The starting design is a nanobody whose three binding loops, CDR1 to CDR3, sit against a largely helical patch of its target, a carrier domain-containing protein from an unclassified Streptomyces. The structures and binding effects described here all come from computation, and none has been measured.

Target sequence: MSVSKQAFTDERAPYDEFMKELWAEVLGVEIDYDRGFLDNGGDSFRAVQIVNRVFEETGKEIDYLDVLEAQSPGALSRLLASAPSGR

Starting nanobody: EVQLVESGGGLVQPGGSLRLSCVGSGRSLSDYLVGWYRQAPGQEPEFLARIGRRGTTNYADSVKGRFTISRDLAKSTVYLQMDYLKPEDTAVYYCNAIGSDVFGDAWGQGTQVTVSS

Structure prediction before any mutation:
Amino acid sequence: MSVSKQAFTDERAPYDEFMKELWAEVLGVEIDYDRGFLDNGGDSFRAVQIVNRVFEETGKEIDYLDVLEAQSPGALSRLLASAPSGR
Amino acid sequence: EVQLVESGGGLVQPGGSLRLSCVGSGRSLSDYLVGWYRQAPGQEPEFLARIGRRGTTNYADSVKGRFTISRDLAKSTVYLQMDYLKPEDTAVYYCNAIGSDVFGDAWGQGTQVTVSS
């Protein structure tokens, strides 16, 4: 049973765990959560993968440049929380 | 698309300084993520520094404290200030710009930096 699913029904950080897991999956490495997407080995094409997966899972559109400039998974999570749907 | 031209390279003694310029034309650089890279013969390209659309900067650990990226958007120019240069900094230096078009980065043709006594 995933205890973290129930612990994350708290709305304070709705996308933090999603984003951490997504970065790890797309980049294929252990993520330093204090460093940016590019500093964790990202590039433009992997940033597009992030954008596509975010849209698939949340219905929200973010610019792949926002992914490239993200200074941490948490920063991108917070940007996603404020992003409008259907961009 | 934006077109980039680097300048400011040259021959410099160890311990010296150079400032590289990357001038964009065709489009303003204000909507671009702009970075500096270098490549020495027989080596893979190395990321050095990047400045984001809102001015956030990032540096490779190898140059942090010695290199500074900055920009003057009115002149459509991004700079790389390089201080305390060492022979291992010898390379061709490139700027690149990433905009909303995902199909490719814009790259300049490069400027040679040679650090030698």

Residues are numbered sequentially along each chain, not by an antibody scheme. In CDR1, binder Leu33 rests on target Leu68 and Glu69. In CDR2, Arg50 and Arg53 pair with acidic target side chains, while Thr56 and Asn58 meet target Gln71. In CDR3, Gly99 and Val102 lie against target Tyr64.

The first trial swaps valine 102 to proline in CDR3, and predicted affinity rises. Both side chains pack against target Val48 and Tyr64, so the contacts alone do not explain the gain. Proline may hold the loop in a useful shape while still offering a compact nonpolar surface. The Pro102 design becomes the running best.

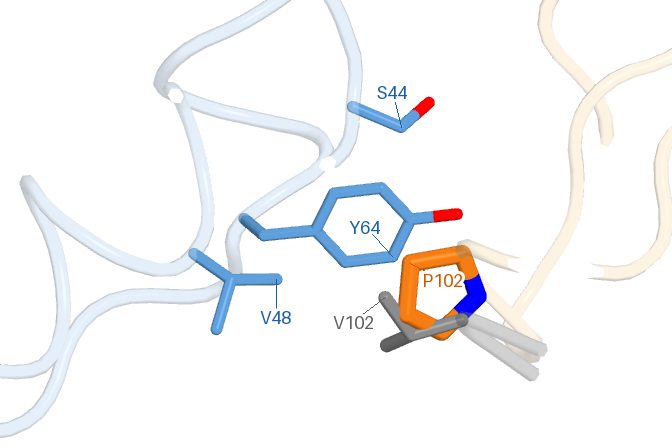
Valine 102 to proline beside target Ser44, Val48 and Tyr64, with the old side chain in gray, the new one in orange and target residues in blue. Throughout, dashed lines are the polar contacts of just the one model drawn; only those that persist from model to model count as bonds in the text.

Swapping threonine 56 to isoleucine in CDR2 leaves predicted affinity about level. Isoleucine leans on target Gln71 as threonine does, which suggests that neither the hydroxyl nor extra nonpolar bulk matters much here. Thr56 stays.

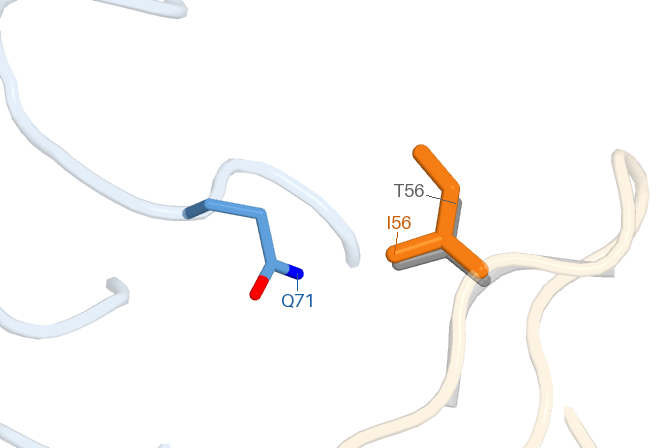
Threonine 56 to isoleucine beside target Gln71.

With arginine 53 to lysine, also in CDR2, predicted affinity falls sharply. Binder Arg53 forms salt bridges with target Asp63, Asp66 and Glu69, lies against Leu65 and Glu69, and makes a backbone hydrogen bond to Glu69. The lysine variant cannot be placed reliably on the target. Lysine keeps the charge, but its amine probably cannot span this acidic cluster as arginine's broad guanidinium group does.

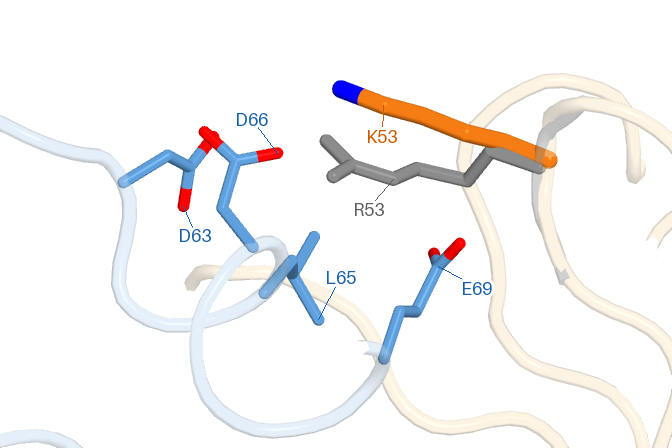
Arginine 53 to lysine, overlaid on the earlier pose, with target Asp63, Leu65, Asp66 and Glu69.

The next trial changes arginine 50 to asparagine in CDR2, and predicted affinity falls steeply. Arginine lies along target Leu38 and forms a salt bridge with Asp39, whereas the short, neutral asparagine keeps no consistent contact. The nanobody shifts, and binder Arg53 and Thr56 lose their packing on target Glu69 and Gln71, respectively. Arg50 thus appears to help position the whole loop.

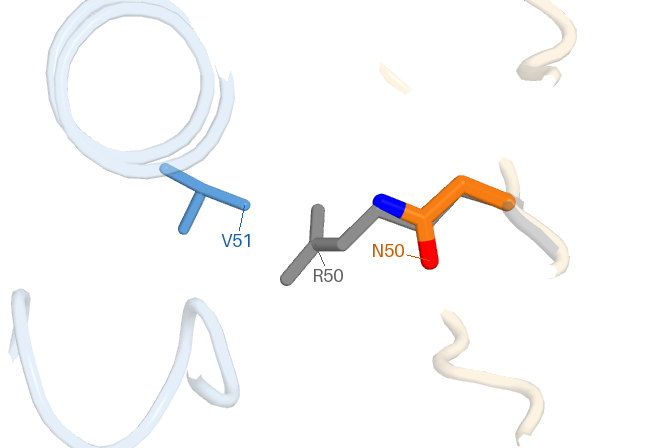
Arginine 50 to asparagine, with the old binder overlaid on the new pose and target Val51 drawn.

For aspartate 31 to glutamate in CDR1, predicted affinity holds roughly steady. Either side chain only grazes target Leu65, so lengthening an acid at the rim of the interface seems to matter little. Asp31 is retained.

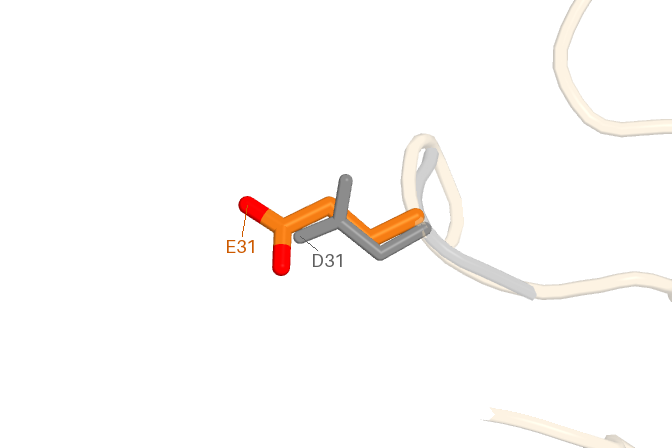
Aspartate 31 to glutamate, with no target residue near enough to be drawn.

Predicted affinity falls when the swap is aspartate 101 to serine in CDR3. Both residues make only marginal contact with target Tyr64, so the interface offers no clear explanation. Aspartate may contribute through its charge or the shape of the loop, and it stays.

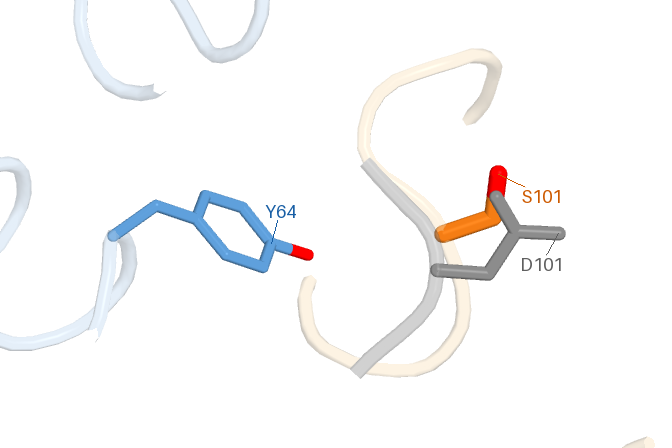
Aspartate 101 to serine near target Tyr64.

Changing leucine 33 to alanine in CDR1 brings a large fall in predicted affinity. Leucine packs against target Leu68 and Glu69, and with alanine no dependable binding arrangement emerges. A methyl group is probably too small to fill the space against these residues.

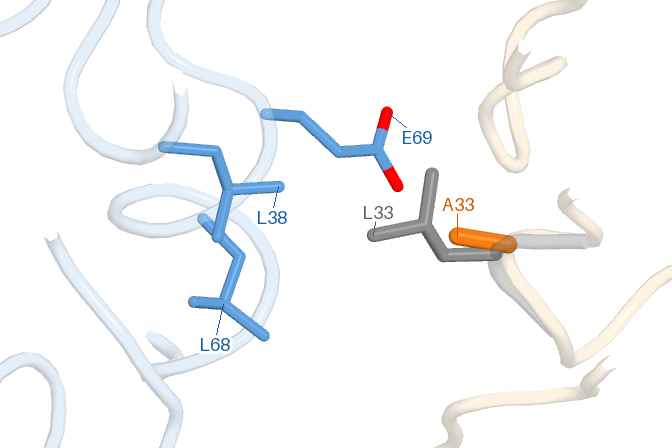
Leucine 33 to alanine, overlaid on the earlier pose, with target Leu38, Leu68 and Glu69.

In the trial of asparagine 58 to threonine, in CDR2, predicted affinity falls. Asparagine hydrogen-bonds to target Gln71, while threonine merely brushes Asp39 and Gln71. Its hydroxyl, held closer to the backbone, apparently cannot stand in for the amide.

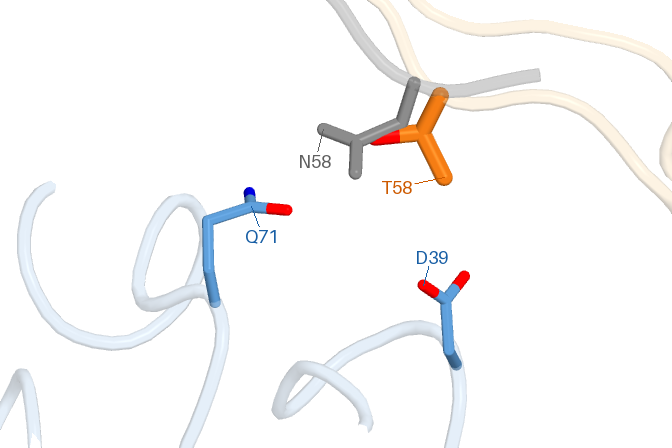
Asparagine 58 to threonine with target Asp39 and Gln71.

Leucine 33 to tyrosine makes predicted affinity fall a long way. In place of leucine's packing on target Leu68 and Glu69, the variant has no trustworthy pose. Taken with the alanine result, this suggests a closely fitted site that suits a medium-sized aliphatic side chain.

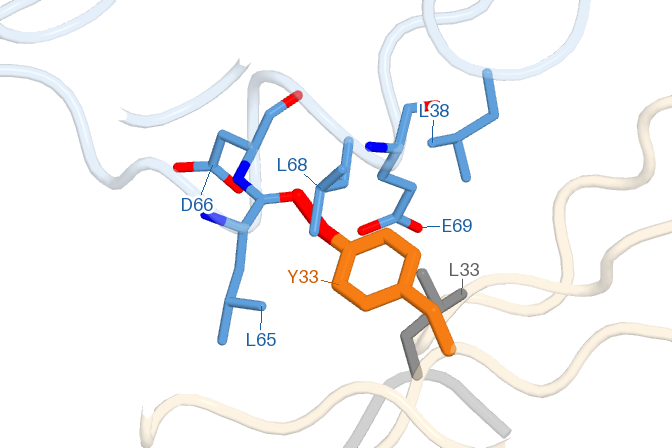
Leucine 33 to tyrosine with target Leu38, Leu65, Asp66, Leu68 and Glu69.

With asparagine 58 to glutamine, predicted affinity falls sharply. The hydrogen bond to target Gln71 gives way to glancing contacts with Leu38, Asp39, Leu68 and Gln71. Binder Leu33 gains packing on target Leu65, but binder Arg50 loses its salt bridge to target Asp39. Since glutamine keeps the amide, asparagine's particular reach seems to matter. The running best still differs from the start only by Pro102.

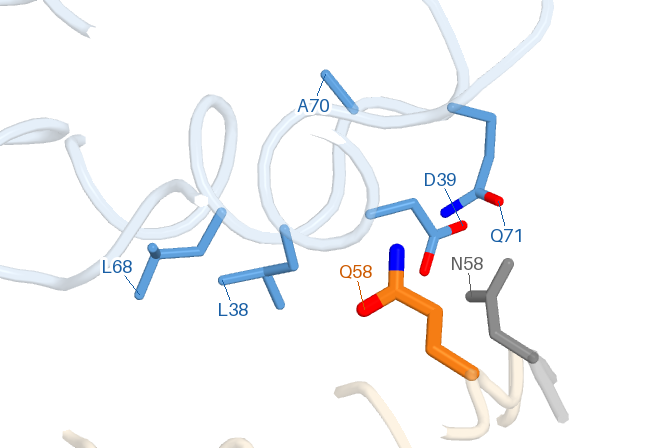
Asparagine 58 to glutamine with target Leu38, Asp39, Leu68, Ala70 and Gln71.

The following trial swaps glycine 52 to threonine in CDR2, and predicted affinity rises sharply. Glycine, lacking a side chain, hardly reaches target Glu69, whereas threonine packs against it. The small branched side chain probably fills a gap, and it may also steady the backbone next to binder Arg53. The design with Thr52 and Pro102 becomes the running best.

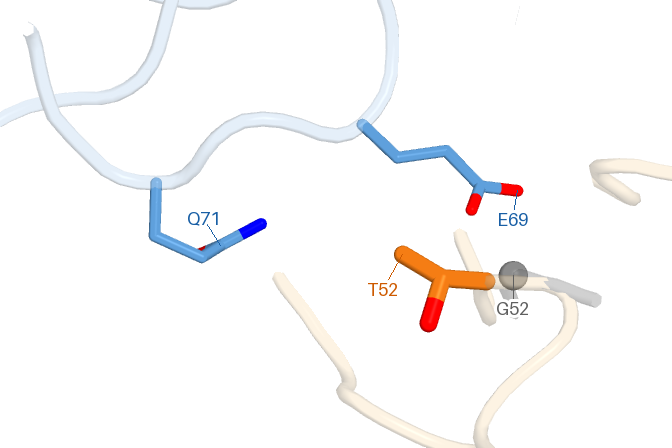
Glycine 52 to threonine with target Glu69 and Gln71.

Against this new running best, threonine 52 to tyrosine causes a large fall in predicted affinity. The ring extends beyond target Glu69 to Leu38 and Gln71, and binder Asn58 gains a hydrogen bond to target Asp39. However, the salt bridges from binder Arg50 to target Asp39 and from binder Arg53 to target Asp63 are lost, as is the packing of binder Ile98, in CDR3, on target Leu68. The bulky ring seems to make its contacts at the expense of more valuable ones.

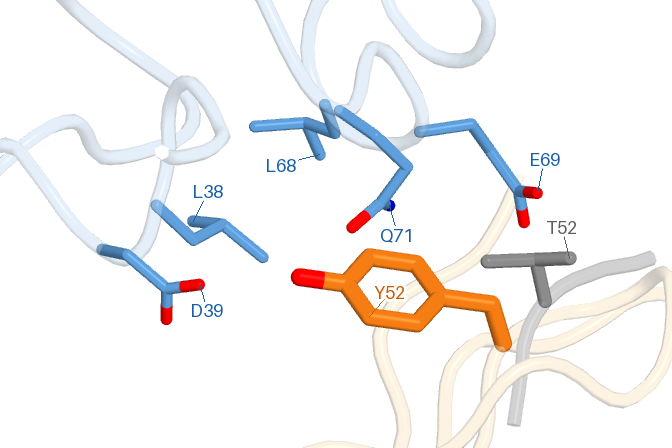
Threonine 52 to tyrosine with target Leu38, Asp39, Leu68, Glu69 and Gln71.

For threonine 52 to lysine, predicted affinity falls steeply. Threonine's packing on target Glu69 is replaced by an uncertain placement of the whole nanobody. A positive charge might seem to suit a neighboring glutamate, but the long chain probably fits poorly so close to binder Arg50 and Arg53.

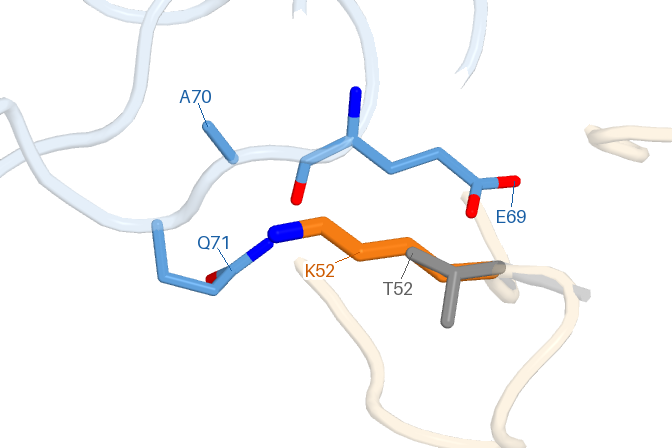
Threonine 52 to lysine, overlaid on the earlier pose, with target Glu69, Ala70 and Gln71.

Leucine 33 to tyrosine is now tried with Thr52 present, and predicted affinity again falls a long way. Leucine sits on target Leu68 and Glu69, while the tyrosine variant finds no reliable pose. The change in CDR2 apparently makes no room for a ring here.

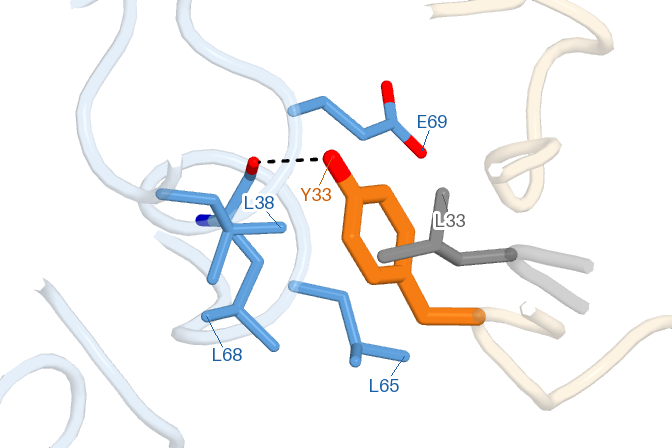
Leucine 33 to tyrosine with target Leu38, Leu65, Leu68 and Glu69.

When the swap is glycine 99 to alanine in CDR3, predicted affinity falls. Glycine's backbone hydrogen bond to target Tyr64 is lost, and alanine only skims Tyr64 and Leu65. Binder Leu33 gains packing on target Leu65 and binder Ser100 hydrogen-bonds to target Asp63, but binder Leu33 and Ile98 both come away from target Leu68. Even a methyl group appears to disturb the loop's close approach.

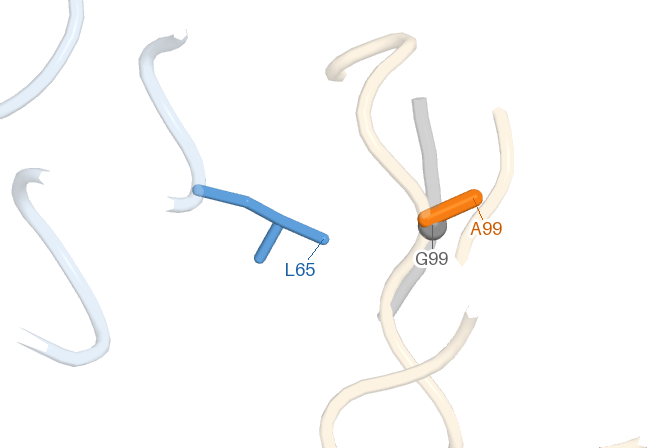
Glycine 99 to alanine beside target Leu65.

Predicted affinity falls with proline 102 to tryptophan. The indole packs on target Val48 and Tyr64 just as proline does, so the contacts do not account for the loss. Proline's advantage over both valine and tryptophan may lie in its restraint of the backbone.

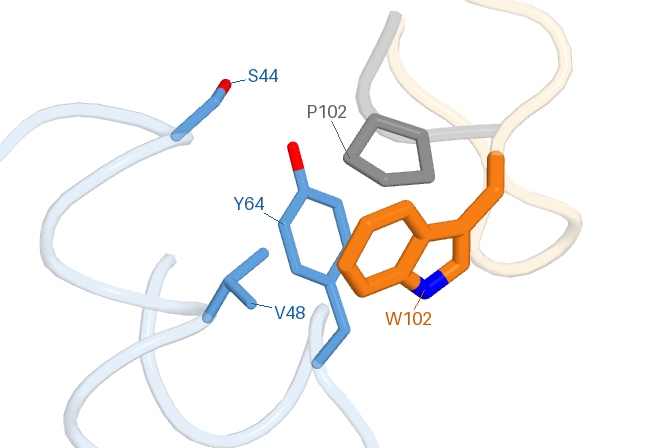
Proline 102 to tryptophan with target Ser44, Val48 and Tyr64.

Threonine 52 to histidine produces a steep fall in predicted affinity. Histidine keeps the packing on target Glu69 and adds a hydrogen bond to its backbone, so the contacts give no reason for the decline. As with tyrosine, a ring may be awkward to accommodate.

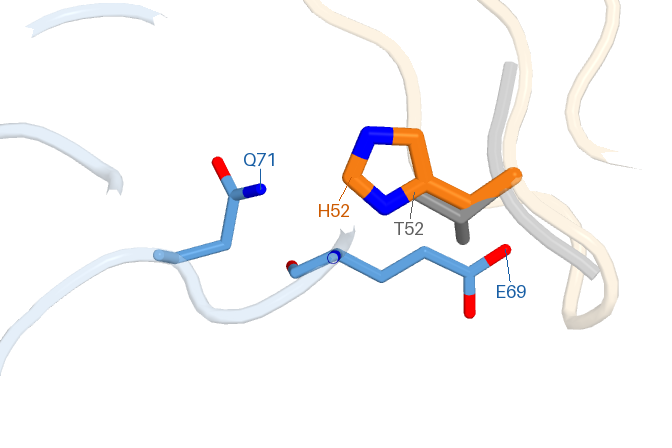
Threonine 52 to histidine with target Glu69 and Gln71.

With threonine 52 to asparagine, predicted affinity falls sharply. Both residues pack on target Glu69, leaving the difference unexplained by contacts. Asparagine is close to threonine in size, so the preference is probably also for shape, with branching right next to the backbone.

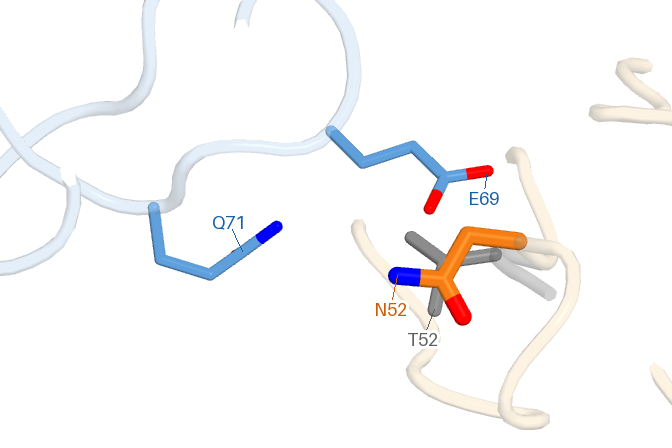
Threonine 52 to asparagine with target Glu69 and Gln71.

Swapping arginine 50 to lysine leads to a large fall in predicted affinity. Lysine still packs on target Leu38, but it has no salt bridge to Asp39, instead lying against Glu69 and hydrogen-bonding to the backbone of Leu68 and Glu69. Binder Ile98 also gains packing on target Leu65. Lysine and asparagine both forfeit the Asp39 pairing, which suggests that it needs arginine's reach and geometry.

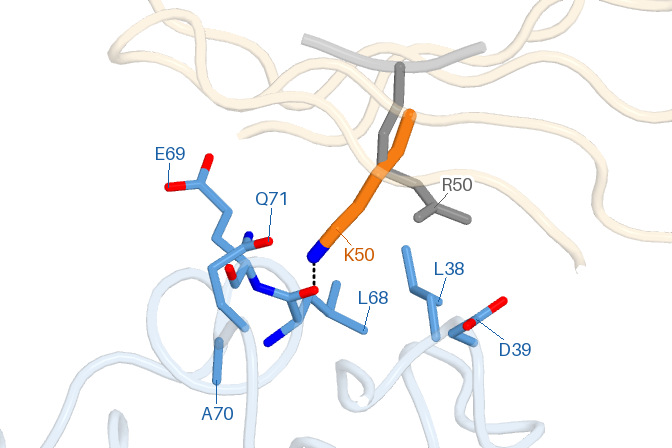
Arginine 50 to lysine with target Leu38, Asp39, Leu68, Glu69, Ala70 and Gln71.

The best design overall carries valine 102 to proline and glycine 52 to threonine. Its predicted affinity is far above that of the start, and its interface is modelled with confidence.

Final nanobody: EVQLVESGGGLVQPGGSLRLSCVGSGRSLSDYLVGWYRQAPGQEPEFLARITRRGTTNYADSVKGRFTISRDLAKSTVYLQMDYLKPEDTAVYYCNAIGSDPFGDAWGQGTQVTVSS

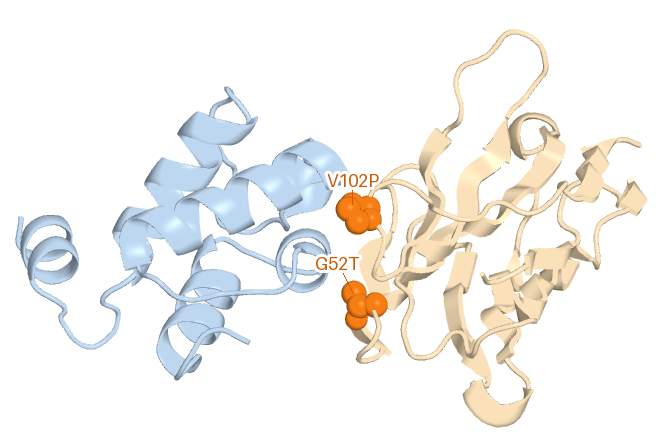
The final complex, with the target in pale blue, the binder in pale orange and the side chains that differ from the start as orange spheres.

Against this target, the predictions favor arginine at binder position 50 for target Asp39, and at position 53 for target Asp63, Asp66 and Glu69. They favor threonine at binder position 52 against target Glu69, and asparagine at position 58 to hydrogen-bond with target Gln71. The more nonpolar surface of target Val48, Tyr64 and Leu68 is covered by binder Leu33, Pro102 and Ile98, the last of which is never varied. Glycine is preferred at binder position 99 for its backbone bond to target Tyr64, and aspartate at 101 for less clear reasons, while positions 31 and 56 tolerate the swaps tried. The predictions argue against lysine in place of either arginine, a much smaller or aromatic residue at 33, rings, long chains or asparagine at 52, and extra bulk at 58, 99 or 102.